# Designing a minibinder against a bacterial isochorismatase-like protein

A glutamine on a β-strand is the landmark of this site: the starting binder meets it with both a helix and a strand, touching its backbone as well as its side chain. It belongs to the target, a bacterial isochorismatase-like domain-containing protein, shown here as what may be a single domain.

Target sequence: MKKALILIDIQREYTTEGRPFYIESIAQSLDNAKKMLEKARKENWFIVHVRHIQEGEIFNGNDYSYFVTDFEPQVGEQQVIKSKFSCFSSLEFTQFLDQKQQWEWFVIGYGSTMCCLSTIIDGYHRGYNFTFVHDASCAKKTENFSEEVNHRFATEHIRTFGNVCSLRDIG

Starting minibinder, 83 residues: NEVRTFQLAPEQQSFNSIEELMDSLGIEMLATYSFKDEEGRIRYQSFALQDGERVVVELILDPKTGELELRQIEESEYAYLNQ

Predicted structure:
Amino acid sequence: MKKALILIDIQREYTTEGRPFYIESIAQSLDNAKKMLEKARKENWFIVHVRHIQEGEIFNGNDYSYFVTDFEPQVGEQQVIKSKFSCFSSLEFTQFLDQKQQWEWFVIGYGSTMCCLSTIIDGYHRGYNFTFVHDASCAKKTENFSEEVNHRFATEHIRTFGNVCSLRDIG
Amino acid sequence: NEVRTFQLAPEQQSFNSIEELMDSLGIEMLATYSFKDEEGRIRYQSFALQDGERVVVELILDPKTGELELRQIEESEYAYLNQ
Repeated sequence: MKKALILIDIQREYTTEGRPFYIESIAQSLDNAKKMLEKARKENWFIVHVRHIQEGEIFNGNDYSYFVTDFEPQVGEQQVIKSKFSCFSSLEFTQFLDQKQQWEWFVIGYGSTMCCLSTIIDGYHRGYNFTFVHDASCAKKTENFSEEVNHRFATEHIRTFGNVCSLRDIG
Repeated sequence: NEVRTFQLAPEQQSFNSIEELMDSLGIEMLATYSFKDEEGRIRYQSFALQDGERVVVELILDPKTGELELRQIEESEYAYLNQ
């Protein structure tokens, strides 16, 4: 079975204090995301790095839109830019994944409630059975809900459209 | 059509730094595939926007010398589609 990893929006907007989308609790999930990427590289998985770039003041192509350190694509890995929540909004992402619905796909990155959830729902309808690595992701807080509550809620709903595991479960 | 050449220090050879250079030239790399060629150089092939127009570009980095070449290529030369 061929294996693949999608890294969604691991960008400095989420890791930089003072930015509107800063996630205070990101350090642990980012460490887990790094381990997941290291595993994928060691085992020669198909790897797609996705970044969000859009009009406005946030994710707008400035320095905060760059890949987080240690998450830059290496030789043989793909990168894709999108401007909407689902990664499938990119024609090129769709092309990179085309005819690979039966591969084992793992998803990490940010935010679990937004781009991750949207991509996994979209993938379900396109014939993918994505596995979300829940401890290599997290969510921004909202007015009434903490980062942790939002992330747990998103993770539960993701189970309807795909699989959920922890990093430890991936052997 | 024309090949443009740049000299990169080792710390300028990361993907973020190369993308920053391309952005400064008005080239937004939308979807990049990369591989090592037979001479050990790193080739980046990307669907891109250049001043609002869709193009395909190739960057060839020689990690021994730091020389980066940039050229526009035809979509048929985008190696991912030939695999």

That glutamine is Gln79. The binder's second strand runs alongside it, making backbone hydrogen bonds to target Gly76, Gln79 and Ile81. The binder's first helix lies against target Tyr66, Phe67 and Glu72, while a loop near its C-terminus reaches target Phe46 and Phe96.

All structures and effects on binding described here are computed predictions, not laboratory measurements. Each trial makes one mutation in the template, the best design so far.

## The patch around target Phe96

Trial 1 makes A31S in the binder's second strand, where Ala31 rests against target Glu92 and Phe96. Predicted binding is about the same, so the template stays. Serine touches target Val80 and Glu92 but leaves Phe96, and some binder contacts with target Tyr66 and Gln79 lapse. Either small side chain seems to fit.

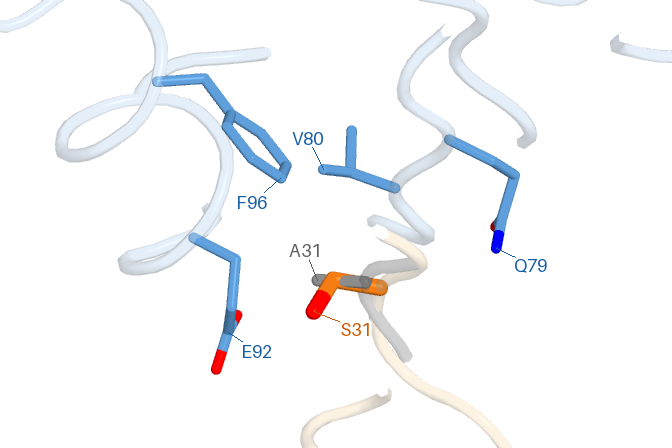
A31S near target Gln79, Val80, Glu92 and Phe96, with the old side chain in gray, the new one in orange and target residues in blue. These views use one predicted model apiece and draw its polar contacts as dashes; the discussion ignores those that don't recur across predictions.

Trial 2, Y80F, removes a hydroxyl from the binder's loop. Tyr80 lies against target Phe46 and Phe96 and hydrogen-bonds to Lys100 and the Phe96 backbone. The variant is predicted to bind about as tightly and is not adopted. Phenylalanine loses the hydrogen bonds but keeps the aromatic contacts, suggesting that the hydroxyl adds little.

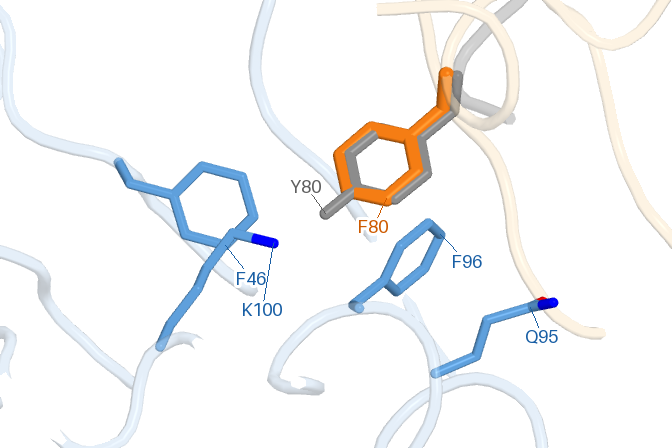
Y80F with target Phe46, Gln95, Phe96 and Lys100.

In the same loop, trial 3 makes Y78L, replacing a tyrosine that only grazes target Phe96. This design is predicted to bind more weakly and is dropped. Leucine finds no lasting contact, and binder Tyr80 loses both its contact with target Phe46 and its bond to the Phe96 backbone. Tyr78 may help hold the loop in shape, a role that needs little direct contact.

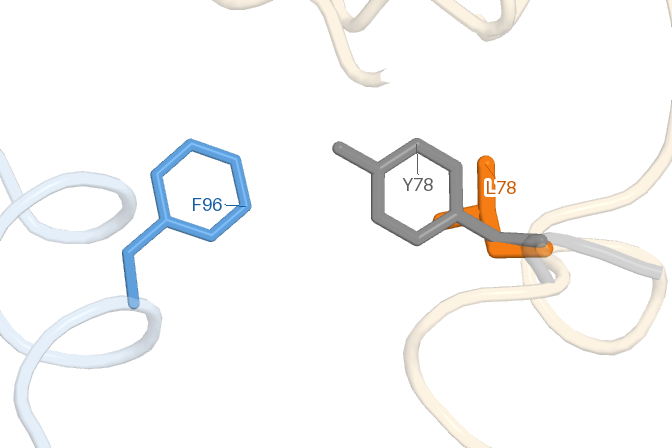
Y78L beside target Phe96.

## Helix and strand at target Gln79

Trial 4 makes F15E in the binder's first helix. Phe15 nestles among target Phe67, Pro73 and Gln79, with a backbone hydrogen bond to Glu72. Weaker binding is predicted, so phenylalanine stays. Glutamate hydrogen-bonds to Gln79 but gives up the ring's packing, and neighboring binder Asn16 loses contacts with target Phe67 and Glu72. A charged group is probably a poor substitute on this largely nonpolar surface.

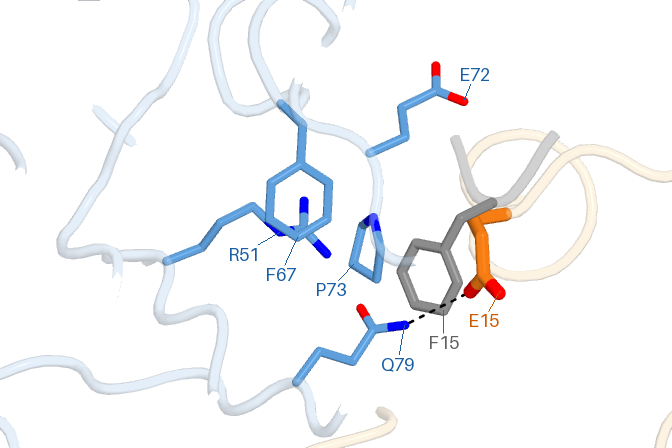
F15E among target Arg51, Phe67, Glu72, Pro73 and Gln79.

Binder Thr32 pairs backbone to backbone with target Gln79, and also touches it and hydrogen-bonds to it through the side chain. Trial 5, T32V, exchanges the hydroxyl for a methyl. The variant is predicted to bind more weakly and is set aside. Valine keeps the pairing and packing but cannot make the side-chain bond, and backbone bonds from binder Asn16 and Met29 to the target also lapse. Since the two side chains have nearly the same shape, the hydroxyl is the likely difference.

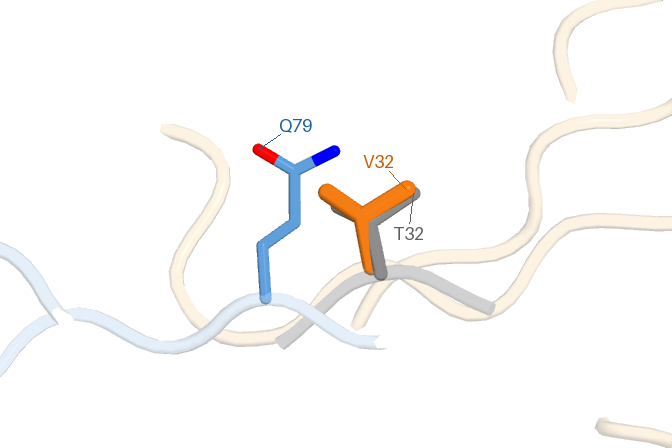
T32V opposite target Gln79.

Trial 6 makes M29I, at a binder residue whose backbone hydrogen-bonds to target Gln79. Predicted affinity hardly moves, and the template stands. Isoleucine only brushes target Gln79 and Ile81. Binder Glu20 gains a hydrogen bond to target Tyr66 and binder Ala31 reaches target Val80, while binder Asn16 and Thr32 lose hydrogen bonds. These shifts may offset one another. The Thr32 side-chain bond disappears here without an overall penalty, so that bond alone may not explain trial 5.

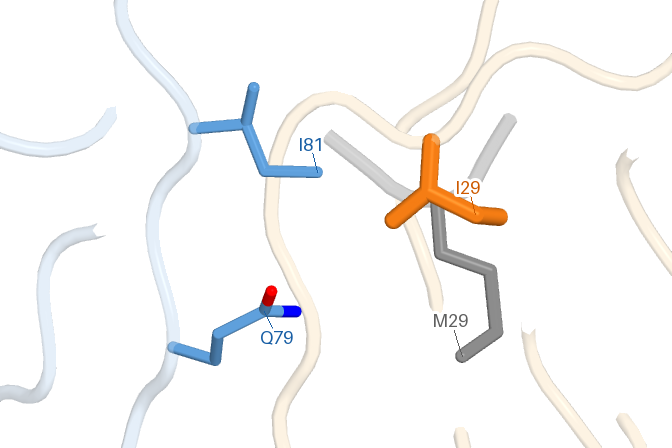
M29I next to target Gln79 and Ile81.

## The helix near target Asp63, and the binder's third strand

Trial 7, E20R, reverses a charge on the binder's helix. Glu20 leans on target Tyr66, close to the similarly negative Asp63. The new design is predicted to bind more tightly and becomes the template. Arginine keeps the Tyr66 contact and forms a salt bridge with Asp63, although it approaches the target's positive Arg12. Binder Glu19 now touches Tyr66 too. Relief of the repulsion between acids is a plausible cause, and this trial alone cannot say whether the bridge adds more.

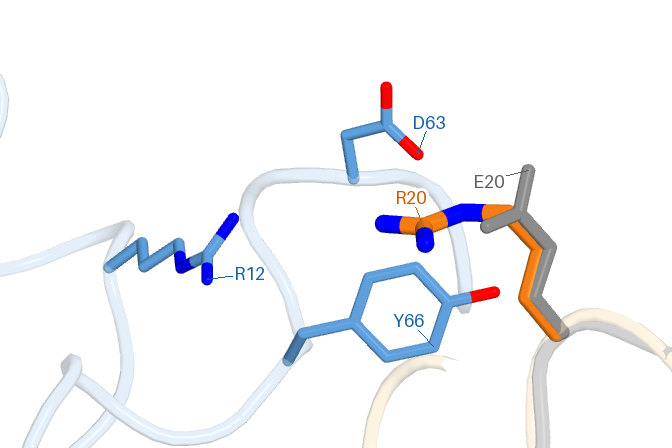
E20R with target Arg12, Asp63 and Tyr66.

Trial 8 makes Q50I in the binder's third strand, where Gln50 has no persistent contact with the target. The prediction is essentially unchanged, and glutamine is retained. Isoleucine makes no lasting contact either, as one would expect of a position outside the interface.

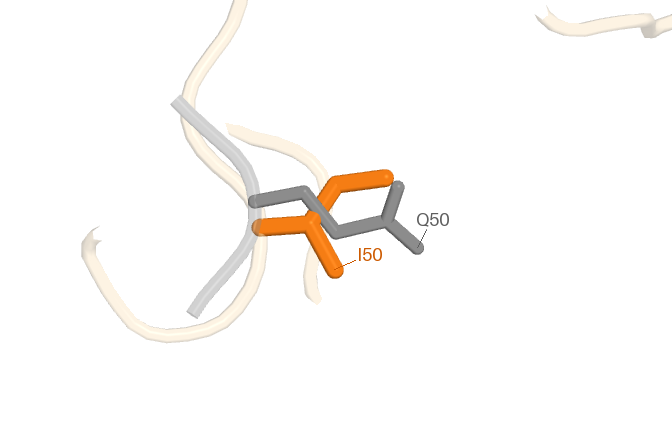
Q50I, with no target residue near enough to draw.

Trial 9, R20V, replaces the binder arginine that bridges to target Asp63, touches Tyr66 and lies near Arg12. The valine design is predicted to bind about equally well, so Arg20 remains. Valine keeps only the Tyr66 contact, while binder Glu28 settles against target Ile81. Because a neutral residue matches arginine, the gain in trial 7 probably owes more to removing the acid than to making a salt bridge.

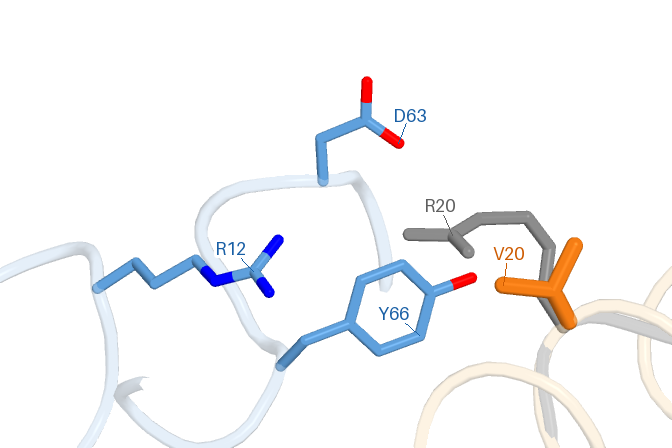
R20V with target Arg12, Asp63 and Tyr66.

## The paired strand and the neighboring loop

Trial 10 makes L30V, where binder Leu30 pairs with the backbone of target Ile81. Tighter binding is predicted, and the template now carries E20R/L30V. Valine preserves the pairing, and binder Glu28 comes against Ile81. That contact also appears in trial 9 without benefit, so the contacts do not fully explain the gain. Valine branches at its β-carbon and favors strand geometry, which may steady this segment.

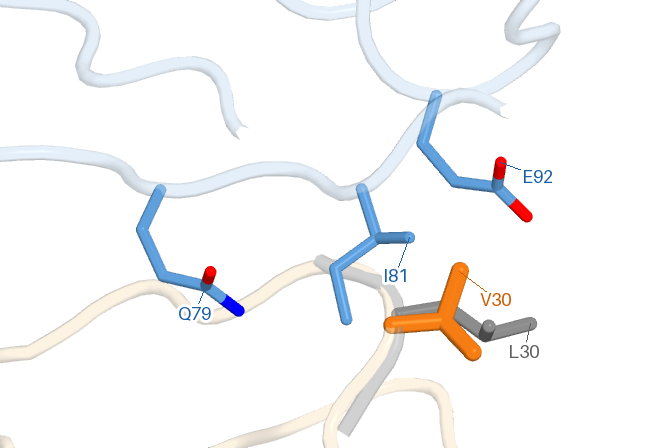
L30V near target Gln79, Ile81 and Glu92.

Trial 11 repeats Y80F on the new template, where binder Tyr80 still touches target Phe46 and Phe96 and bonds to Lys100 and the Phe96 backbone. Modelled binding again stays level, and tyrosine is kept. Phenylalanine retains just the ring contacts, reinforcing the inference that these hydrogen bonds are dispensable.

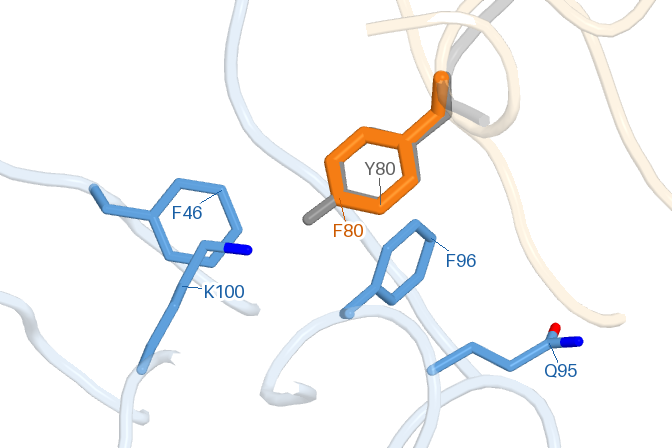
Y80F in the E20R/L30V template, with target Phe46, Gln95, Phe96 and Lys100.

Trial 12 revisits T32V, with binder Thr32 still engaging target Gln79 through backbone and side chain. This time the variant is predicted to bind far more weakly, and it is discarded. Valine again keeps the pairing and packing without the side-chain bond. Binder Met29 also loses its backbone bond to Gln79, and binder Glu28 leaves target Ile81. The hydroxyl may help seat this whole stretch of strand, though the contacts do not clearly explain the larger penalty.

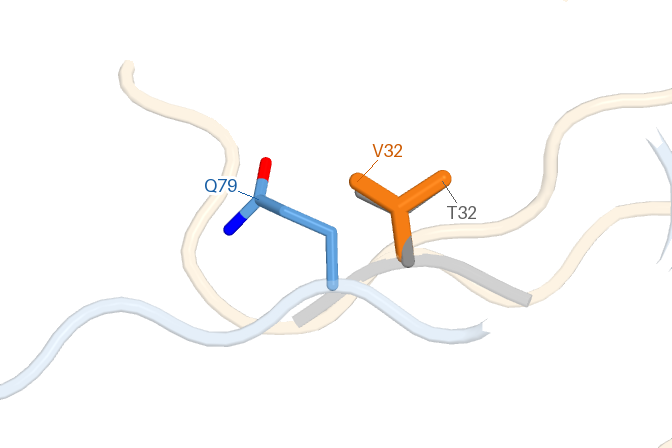
T32V in the E20R/L30V template, opposite target Gln79.

Farther along the binder's strand, trial 13 makes F35Y at a ring that just skims target Val75. There is no appreciable change in predicted binding, so Phe35 stays. Tyrosine skims Val75 in the same way, and its hydroxyl apparently finds no partner on the target.

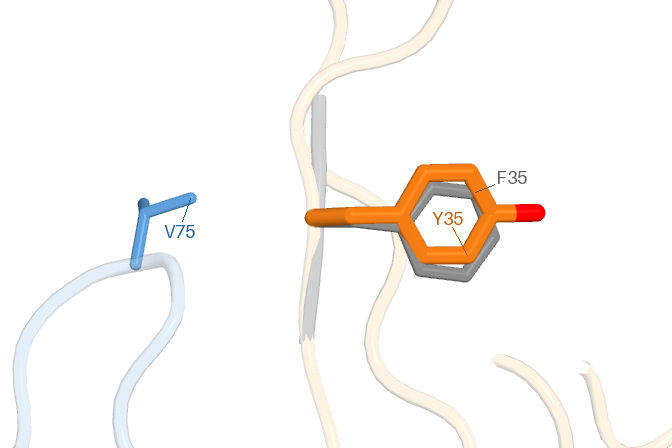
F35Y beside target Val75.

## Around target Tyr66 and Ile81

Trial 14 makes E19L in the binder's helix, where Glu19 forms a salt bridge with target Arg51 and touches Tyr66. The result is predicted to bind more tightly and takes over as the template. Leucine gives up the bridge and lies against target Tyr66 and Phe67. Binder Val30 gains packing with target Ile81 and Glu92, while binder Met29 loses its bond to target Gln79 and Thr32 its packing there. Covering the aromatic rings is probably worth more than the charge pair, whose partners must shed water to meet.

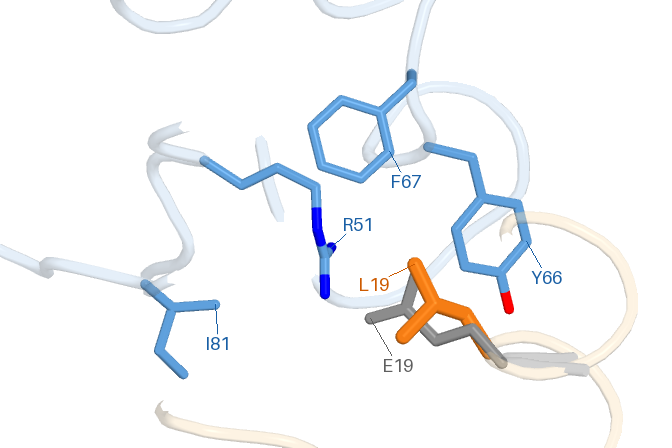
E19L among target Arg51, Tyr66, Phe67 and Ile81.

Trial 15, E28T, shortens a binder side chain that rests against target Ile81. Predicted binding is comparable, and the mutation is not carried forward. Threonine makes only glancing contact with Ile81, which suggests that the Glu28 contact contributes little.

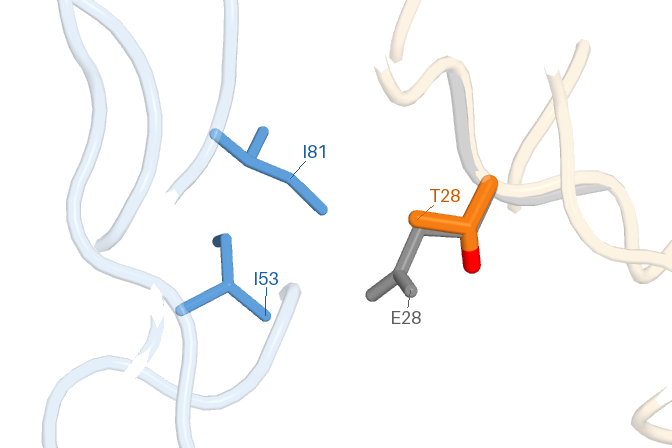
E28T near target Ile53 and Ile81.

## The whole interface

The best design carries E19L/E20R/L30V. It is predicted to bind far more tightly than the starting design, and its interface is modelled with confidence.

Final sequence: NEVRTFQLAPEQQSFNSILRLMDSLGIEMVATYSFKDEEGRIRYQSFALQDGERVVVELILDPKTGELELRQIEESEYAYLNQ

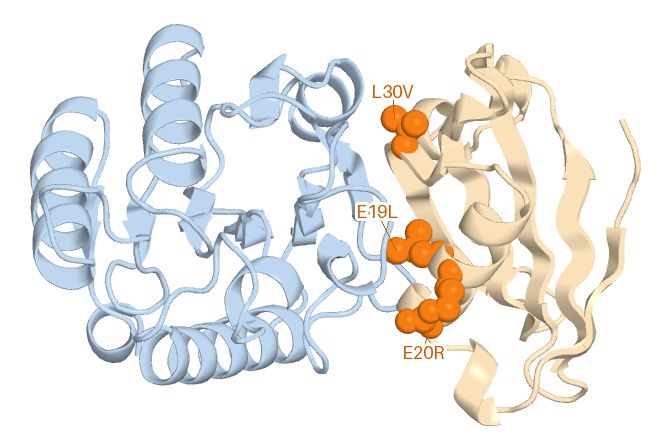
The final complex, with the target in pale blue, the binder in pale orange and the E19L/E20R/L30V side chains as orange spheres.

The predictions favor a binder strand paired with the target from Gly76 to Ile81. On that strand they prefer valine to leucine at position 30, accept alanine or serine at 31, and call for threonine at 32, where its hydroxyl meets target Gln79.

On the binder's helix, they favor nonpolar side chains over target Tyr66, Phe67 and Pro73: phenylalanine at 15 and leucine at 19. Position 20 can take arginine or valine. In the binder's loop, tyrosine at 78 appears to support position 80, where either tyrosine or phenylalanine suits target Phe46 and Phe96.

The choices to avoid, according to the predictions, are glutamate at binder positions 15, 19 and 20, leucine at 78, and especially valine in place of the threonine facing target Gln79.